The target is a DUF2383 domain-containing protein from Eubacteriales, or possibly one domain of it. Its partner is a helical minibinder of 70 residues.

Target sequence: MHKQDTCQLLQECSSGIKMAVDAIREVLPNVKNEELKNKLTACEKEHKKLGEETHSLLIENNARDEEPGMMAKGMSWIKTNLTMSVNPGDDTIANLISTGCDMGVRTLQKYLNECQNASAQAKALAKKVIKLEEDLSVDMRAYL

Starting binder: DAKSERAREIMIGVAERFFREGVEEARAKGKPEIEAEARRLLNAVLEAKTGDEAIRRAFELFWYLDQSLK

The predicted pose of the binder on its target:
């Protein structure tokens, strides 16, 4: 009961992970501070690892990832404008990433609360994604 | 400074486009109640005085539309 809640929670995890990976990849070329670049690169890798786990669980549940929606369009528009920017600065990048992480945590926690009948595996995955996003948001504070 | 003003301008432009497309989709889905809240959130972006404010407020609009139109 279970399967509907499980699939919904997994789809939200997948969506959040994809957006985080896209956001990190889009800002990385503009990052000047080497420590910030290393943190974002490491975090991108951790997000991709969780994305693989999420995809596997979706397949096990005969579910599919959602198609790109409004947020995918928004990320594309931000990318286009950033590549035309004269250098947004590491503080702007840190603000973008931390703000996105805070929204990701809000979203996943809401679905974790609503999907009470999701499988233990899906809930554990969602908690891992929330923790990763929380830690990234905290790490970005040093660069504000 | 110049970077903050540039970020503010960028986020306002993205937010305006996100608003237009989101409201169009809301109307197509028969959810006219979404437009009022989306407009309030857009106005908050337009009133932002710094790039940091514009970013935070734009993400509130993005989040609202994304969640409401699912």
């Amino acid at each position: 009961m279970h399967k509907q809640d499980t699939c919904q929670l997994l789809q939200e995890c997948s969506s959040g992970i994809k957006m985080a990976v896209d956001a990190i990849r889009e800002v990385l070329p503009n990052v000047k501070n080497e420590e910030l670049k290393n943190k974002l690169t490491a975090c991108e890798k951790e997000h991709k690892k969780l994305g693989e786990e999420t995809h596997s669980l979706l397949i096990e549940n005969n579910a599919r990832d959602e198609e790109p929606g409004m947020m995918a369009k928004g990320m594309s528009w931000i990318k286009t404008n950033l590549t035309m920017s004269v250098n947004p600065g590491d503080d702007t990048i840190a603000n973008l990433i931390s703000t996105g992480c805070d929204m990701g945590v809000r979203t996943l926690q809401k679905y974790l609360n609503e999907c009470q009948n999701a499988s233990a595996q899906a809930k554990a995955l969602a908690k891992k994604v929330i923790k990763l996003e929380e830690d990234l948001s905290v790490d970005m504070r040093a660069y504000l | 400074d110049a970077k903050s003003e540039r970020a503010r301008e960028i986020m306002i432009g993205v937010a305006e486009r996100f608003f237009r497309e989101g409201v169009e989709e809301a109307r197509a889905k028969g959810k006219p109640e979404i437009e009022a809240e989306a407009r309030r959130l857009l106005n908050a972006v337009l009133e932002a005085k710094t790039g940091d404010e514009a970013i935070r407020r734009a993400f509130e609009l993005f989040w609202y539309l994304d969640q409401s139109l699912k």

The site is mostly helical. Binder helix 1 lies along target residues W77, I78 and N81, while helix 3 meets target M71 and a stretch from N95 to Y111. All structures and binding effects here are computed, and none is measured. Each design modifies the baseline, meaning the best binder so far.

## Design 1: Q67R

Problem: Binder Q67, in helix 3, hydrogen-bonds to target Y111. Which is predicted to bind more strongly, Q67R or the baseline?

Solution: The baseline. R67 forms a salt bridge with target E12, but among other shifts, binder W63 loses its contacts with target R106 and T107. That disturbance may outweigh the new charge pair.

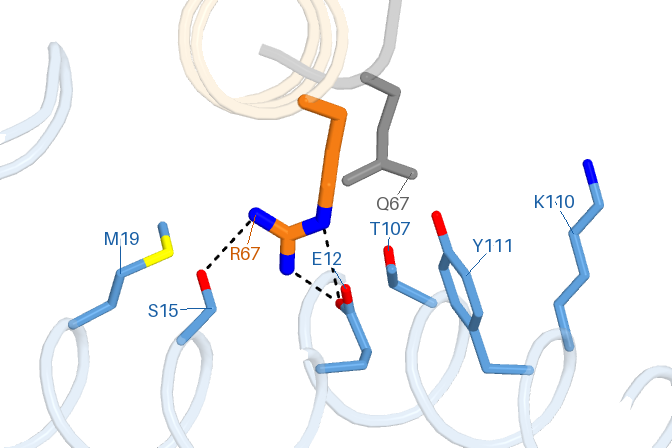
Q67R, with the old side chain gray, the new one orange, and target residues including E12 and Y111 blue. Only one of the repeated predictions is pictured each time, with dashes for its possible hydrogen bonds; a bond that most other predictions lack is treated as absent in the text.

## Design 2: R17F

Problem: Binder R17, in helix 1, rests against target W77. Does predicted binding survive R17F intact?

Solution: No, it weakens. F17 touches both K73 and W77 of the target, so the contacts do not explain the loss.

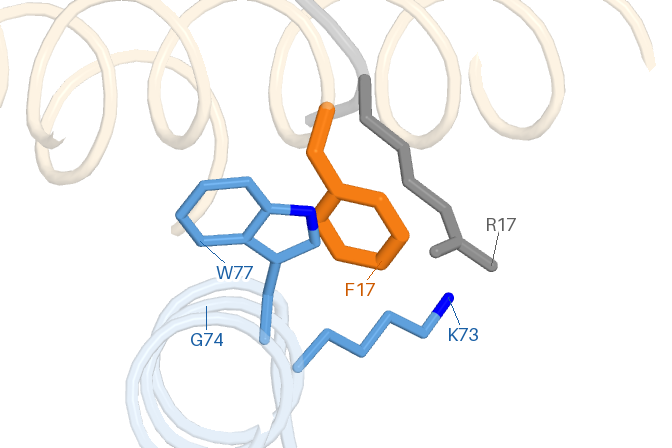
R17F beside target K73, G74 and W77.

## Design 3: N43D

Problem: Binder N43, in helix 2, has no lasting contact with the target. Which way does modelled binding move with N43D?

Solution: It stays about level, and the baseline stands. D43 also sits clear of the target, which probably makes its charge unimportant.

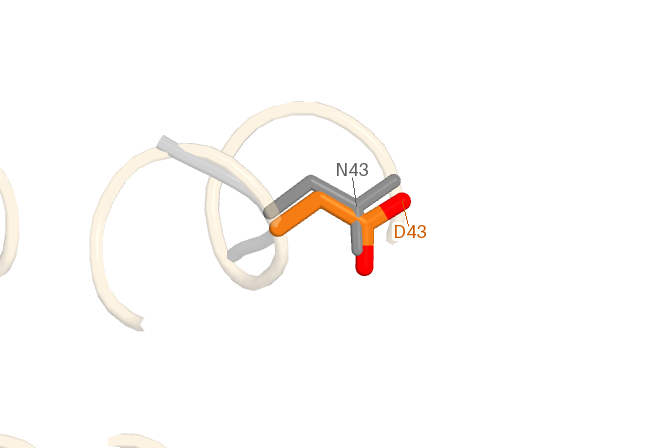
N43D, with no target residue near enough to draw.

## Design 4: F18W

Problem: Binder F18, in helix 1, nestles against target M70, G74 and W77. Is predicted binding lower or higher after F18W?

Solution: Much lower. The binder cannot be placed reliably on the target, so its contacts are unknown. Glycine leaves a shallow hollow on a helix, and the one at target G74 may be too small for tryptophan.

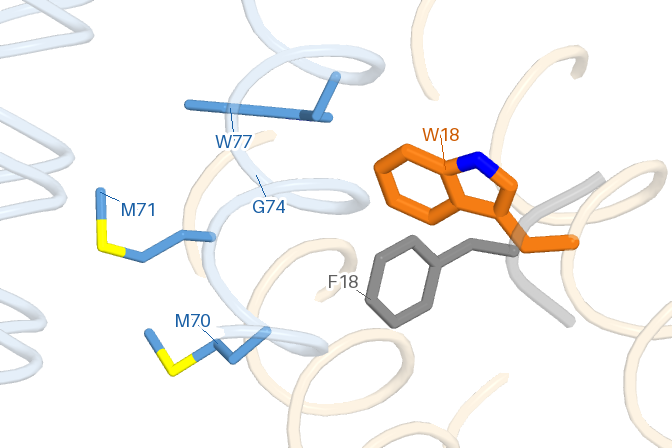
F18W with target M70, G74 and W77.

## Design 5: D52N

Problem: Binder D52, in helix 3, touches and hydrogen-bonds to target N95. Is D52N expected to improve or spoil binding?

Solution: It improves predicted binding greatly and becomes the baseline. N52 stays against target N95, bonds to it through the binder backbone, and adds a hydrogen bond to target T92. Binder R56 also gains a bond to N95. The neutral amide may suit this spot because it can donate hydrogen bonds and avoids repelling nearby target D91.

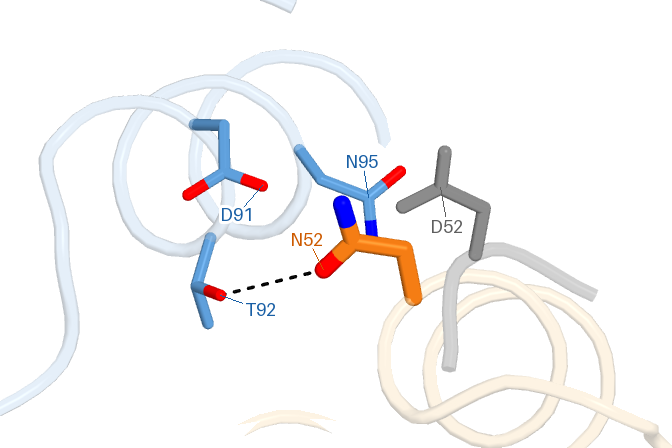
D52N near target D91, T92 and N95.

## Design 6: R17F and K70Y

Problem: Binder R17 leans on target W77, while the binder's terminal K70 forms a salt bridge with target E12 and a hydrogen bond with Y111. How does R17F with K70Y rank against the baseline?

Solution: The baseline is predicted to bind far more strongly, and the variant has no dependable modelled position. R17F was unfavorable alone, and removing the lysine's charge may add to the cost, though K70Y is not tested separately.

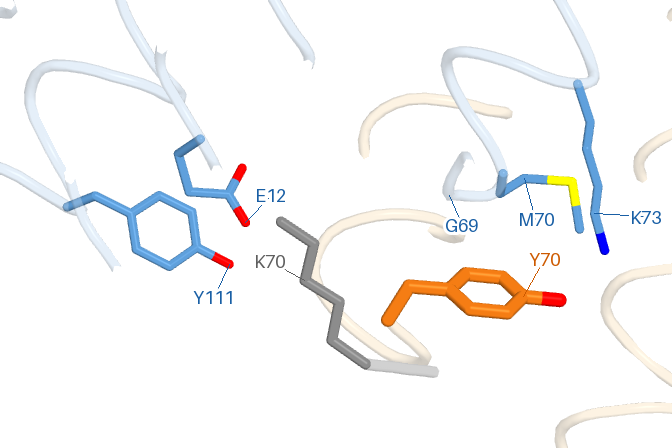
K70Y with target residues including E12 and Y111.

## Design 7: F18Y

Problem: Binder F18 now touches target M70, K73, G74 and W77. Does modelled binding hold up under F18Y?

Solution: No, it falls. Y18 keeps most of that packing and hydrogen-bonds to the backbone of target M70. As with tryptophan, the larger side chain may fit poorly, and the new bond may not repay stripping water from the hydroxyl.

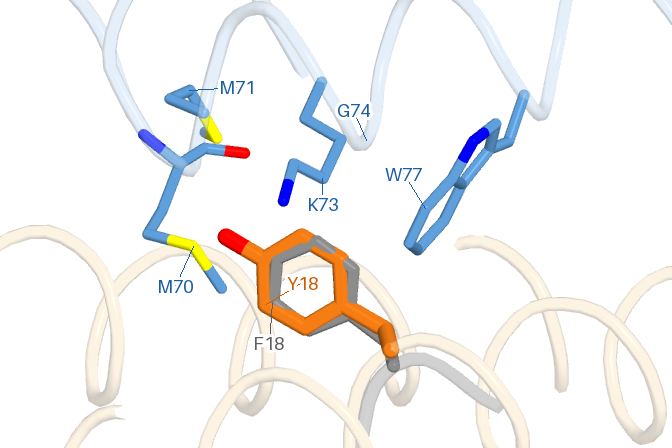
F18Y among target M70, K73, G74 and W77.

## Design 8: V14I

Problem: Binder V14, in helix 1, contacts target W77 and N81. In which direction does V14I move predicted binding?

Solution: Upward, and the replacement is carried forward. I14 keeps both neighbors and also reaches target I78. Its extra carbon probably fills a small hydrophobic gap.

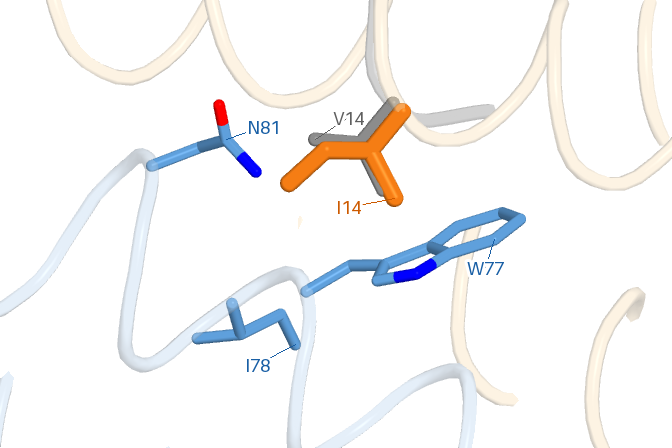
V14I against target W77, I78 and N81.

## Design 9: E60D

Problem: Binder E60, in helix 3, forms a salt bridge with target R106. Is computed binding lower or higher after E60D?

Solution: Lower. D60 only grazes that arginine. Aspartate keeps the charge but is one carbon shorter, which suggests that reach matters here.

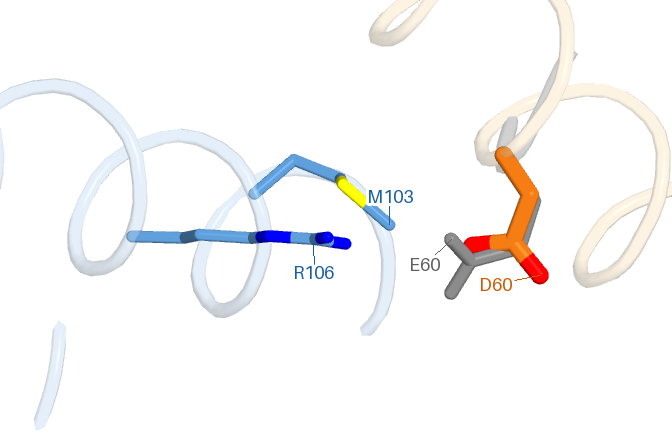
E60D near target M103 and R106.

## Design 10: D1S

Problem: D1, at the binder's tip, makes no persistent target contact. Does D1S tend to help or harm predicted binding?

Solution: It seems to do neither, and the baseline is kept. S1 likewise finds no partner, consistent with a position outside the interface.

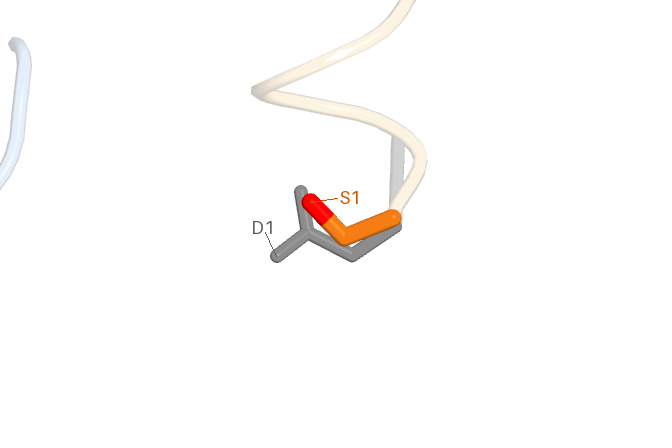
D1S, with no target residue close enough to show.

## Design 11: W63E

Problem: Binder W63, in helix 3, lies against target M71, M103 and R106 and hydrogen-bonds to T107. Which has the stronger modelled binding, W63E or the baseline?

Solution: The baseline, by a wide margin. E63 still touches target M103 and forms a salt bridge with R106, but gives up M71 and T107. A charge pair apparently cannot replace the broad ring and its hydrogen bond.

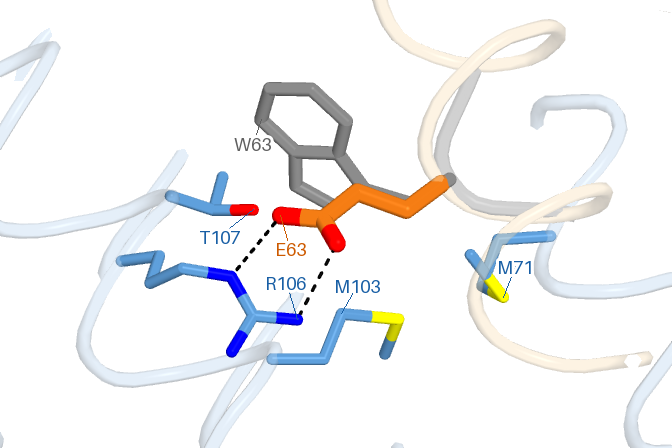
W63E with target M71, M103, R106 and T107.

## Design 12: I14S

Problem: Binder I14 sits among target W77, I78 and N81. Does predicted binding come through I14S intact?

Solution: No, it weakens sharply. S14 still touches target W77 and I78 but loses N81, and binder E21 loses its salt bridge to target K73. With isoleucine ahead of both valine and serine, this position seems to reward nonpolar bulk.

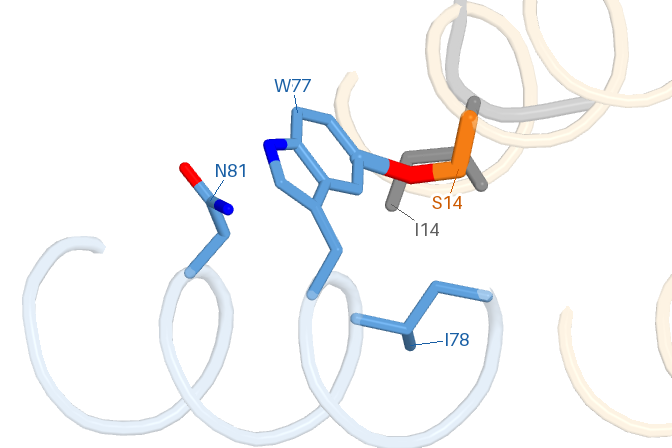
I14S beside target W77, I78 and N81.

## Design 13: D1S and A7E

Problem: Binder D1 has no steady partner, and A7, in helix 1, just brushes target L82. Where does computed binding go with D1S and A7E together?

Solution: Upward, and both join the baseline. S1 remains free, while E7 lies against target L82 and T92 and hydrogen-bonds to the latter. Binder N52 trades its bond to T92 for another to target N95. Since D1S alone changed little, the longer reach of E7 probably supplies the gain.

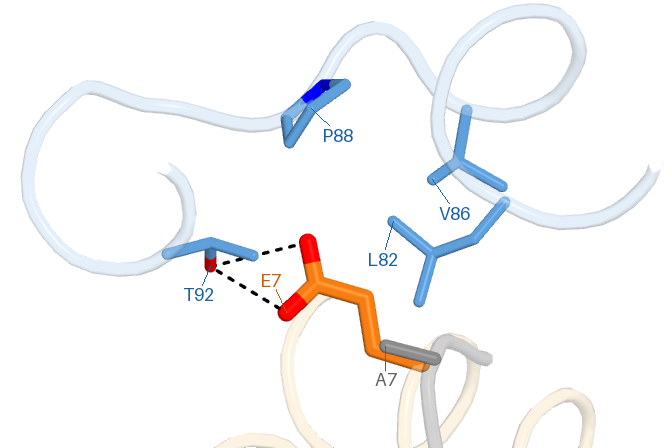
A7E among target L82, V86, P88 and T92.

## Design 14: I10V and D66N

Problem: Binder I10, in helix 1, touches target N81 and L82. Binder D66, in helix 3, rests on target M70 and M71 and hydrogen-bonds to their backbone. Is predicted binding lower or higher after I10V with D66N?

Solution: Lower. V10 keeps the same neighbors, but N66 holds only target M71. Aspartate may better suit the exposed backbone amides at the start of a target helix, although the smaller valine could also be responsible.

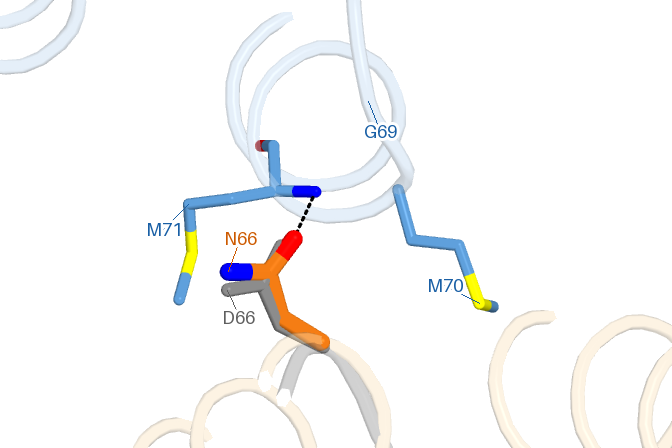
D66N next to target G69, M70 and M71.

## Design 15: N52T

Problem: Binder N52 touches target N95 and bonds to it through both side chain and backbone. Is N52T expected to improve or spoil binding?

Solution: It is predicted to weaken it. T52 retains only the backbone bond, probably because its short, branched side chain cannot reach as the amide does.

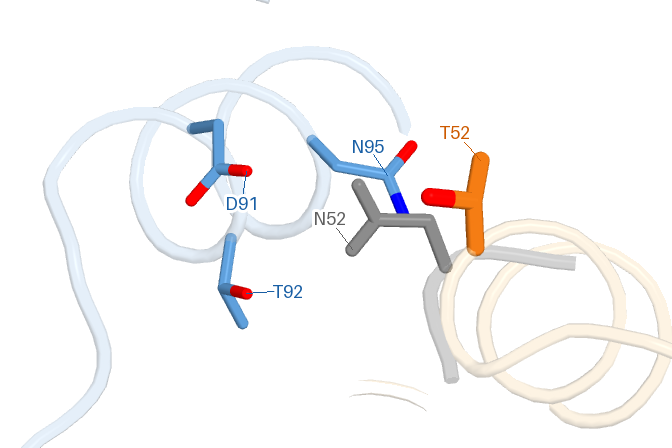
N52T near target D91, T92 and N95.

## Design 16: K3V

Problem: Binder K3, early in helix 1, hydrogen-bonds to the backbone of target N87 and touches P88. Does K3V or the baseline rank higher in predicted binding?

Solution: They look equivalent, so the baseline stays. V3 lets go of this target loop, suggesting that those peripheral contacts contribute little.

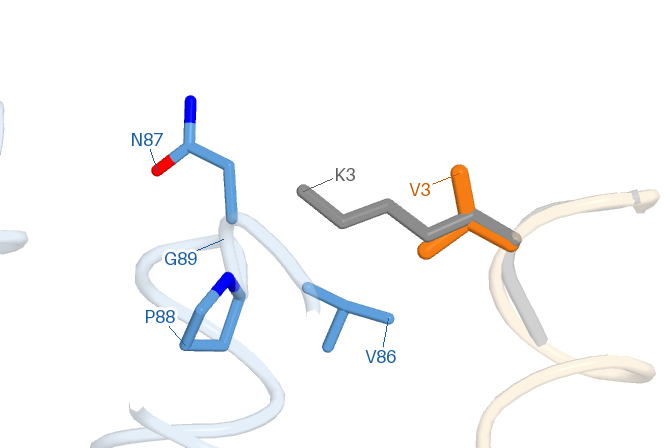
K3V by target V86, N87, P88 and G89.

## Design 17: R6W and I10N

Problem: In binder helix 1, R6 rests on target V86, and I10 on target N81 and L82. Does modelled binding withstand R6W with I10N?

Solution: No, it drops steeply. W6 meets target S85, N10 scarcely reaches target N81 and S85, and binder E7 and M11 lose contact with target L82. Lost hydrophobic packing is a plausible cause, but the replacements' effects cannot be separated.

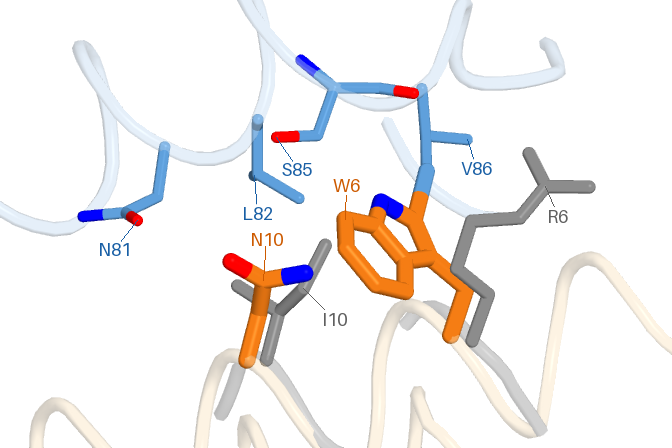
R6W and I10N with target N81, L82, S85 and V86.

## Design 18: I10L and E21Q

Problem: Binder I10 contacts target N81 and L82. Binder E21, also in helix 1, touches target W77 and forms a salt bridge with K73. Which way does predicted binding move with I10L and E21Q?

Solution: Far downward. L10 keeps only target L82, and Q21 keeps target W77 without the salt bridge. Altered branching, lost charge or both may account for the drop.

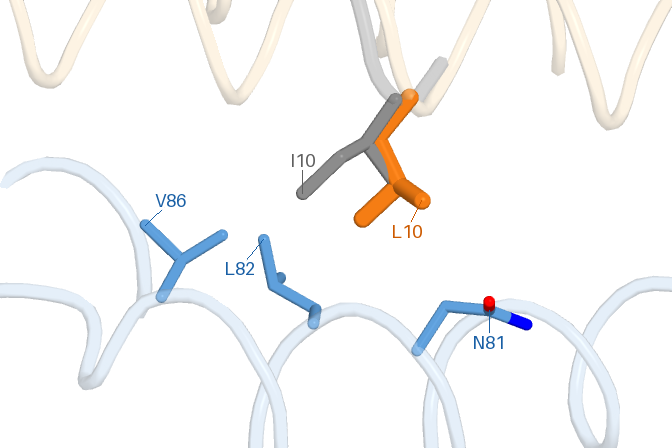
I10L near target N81, L82 and V86.

## What the predictions favor

The best binder is design 13, which carries D1S, A7E, V14I and D52N and is predicted to bind far better than the start.

Final binder: SAKSEREREIMIGIAERFFREGVEEARAKGKPEIEAEARRLLNAVLEAKTGNEAIRRAFELFWYLDQSLK

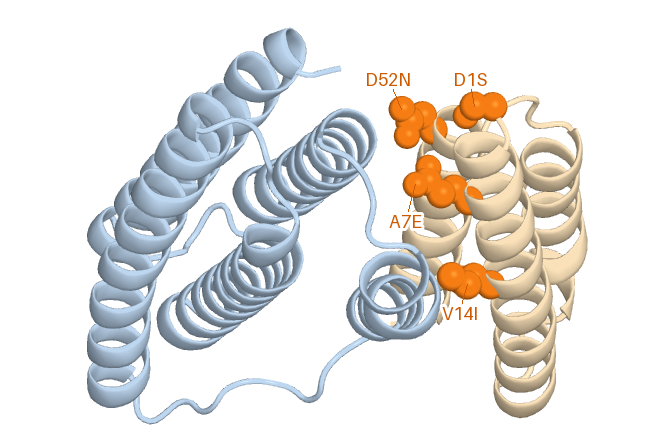
The final complex, with the target pale blue, the binder pale orange, and side chains that differ from the start as orange spheres.

On binder helix 1, the predictions favor closely fitted nonpolar side chains: isoleucine at 14 against target W77, I78 and N81, and phenylalanine at 18 over target G74. They also favor glutamate at 7, reaching target T92, and arginine over phenylalanine at 17. On helix 3, they favor asparagine at 52 beside target N95, glutamate at 60 to reach target R106, and tryptophan at 63 across target M71, M103 and T107.

Binder R6, I10, E21, D66 and K70 seem worth keeping, though the evidence comes only from paired replacements. Binder positions 1, 3 and 43 tolerate the changes tried.

The predictions argue against enlarging the ring at binder position 18, putting a small polar residue at 14, shortening 60, or using aspartate or threonine at 52. They also discourage gaining a salt bridge at the expense of existing packing and hydrogen bonds, as happens with Q67R and W63E.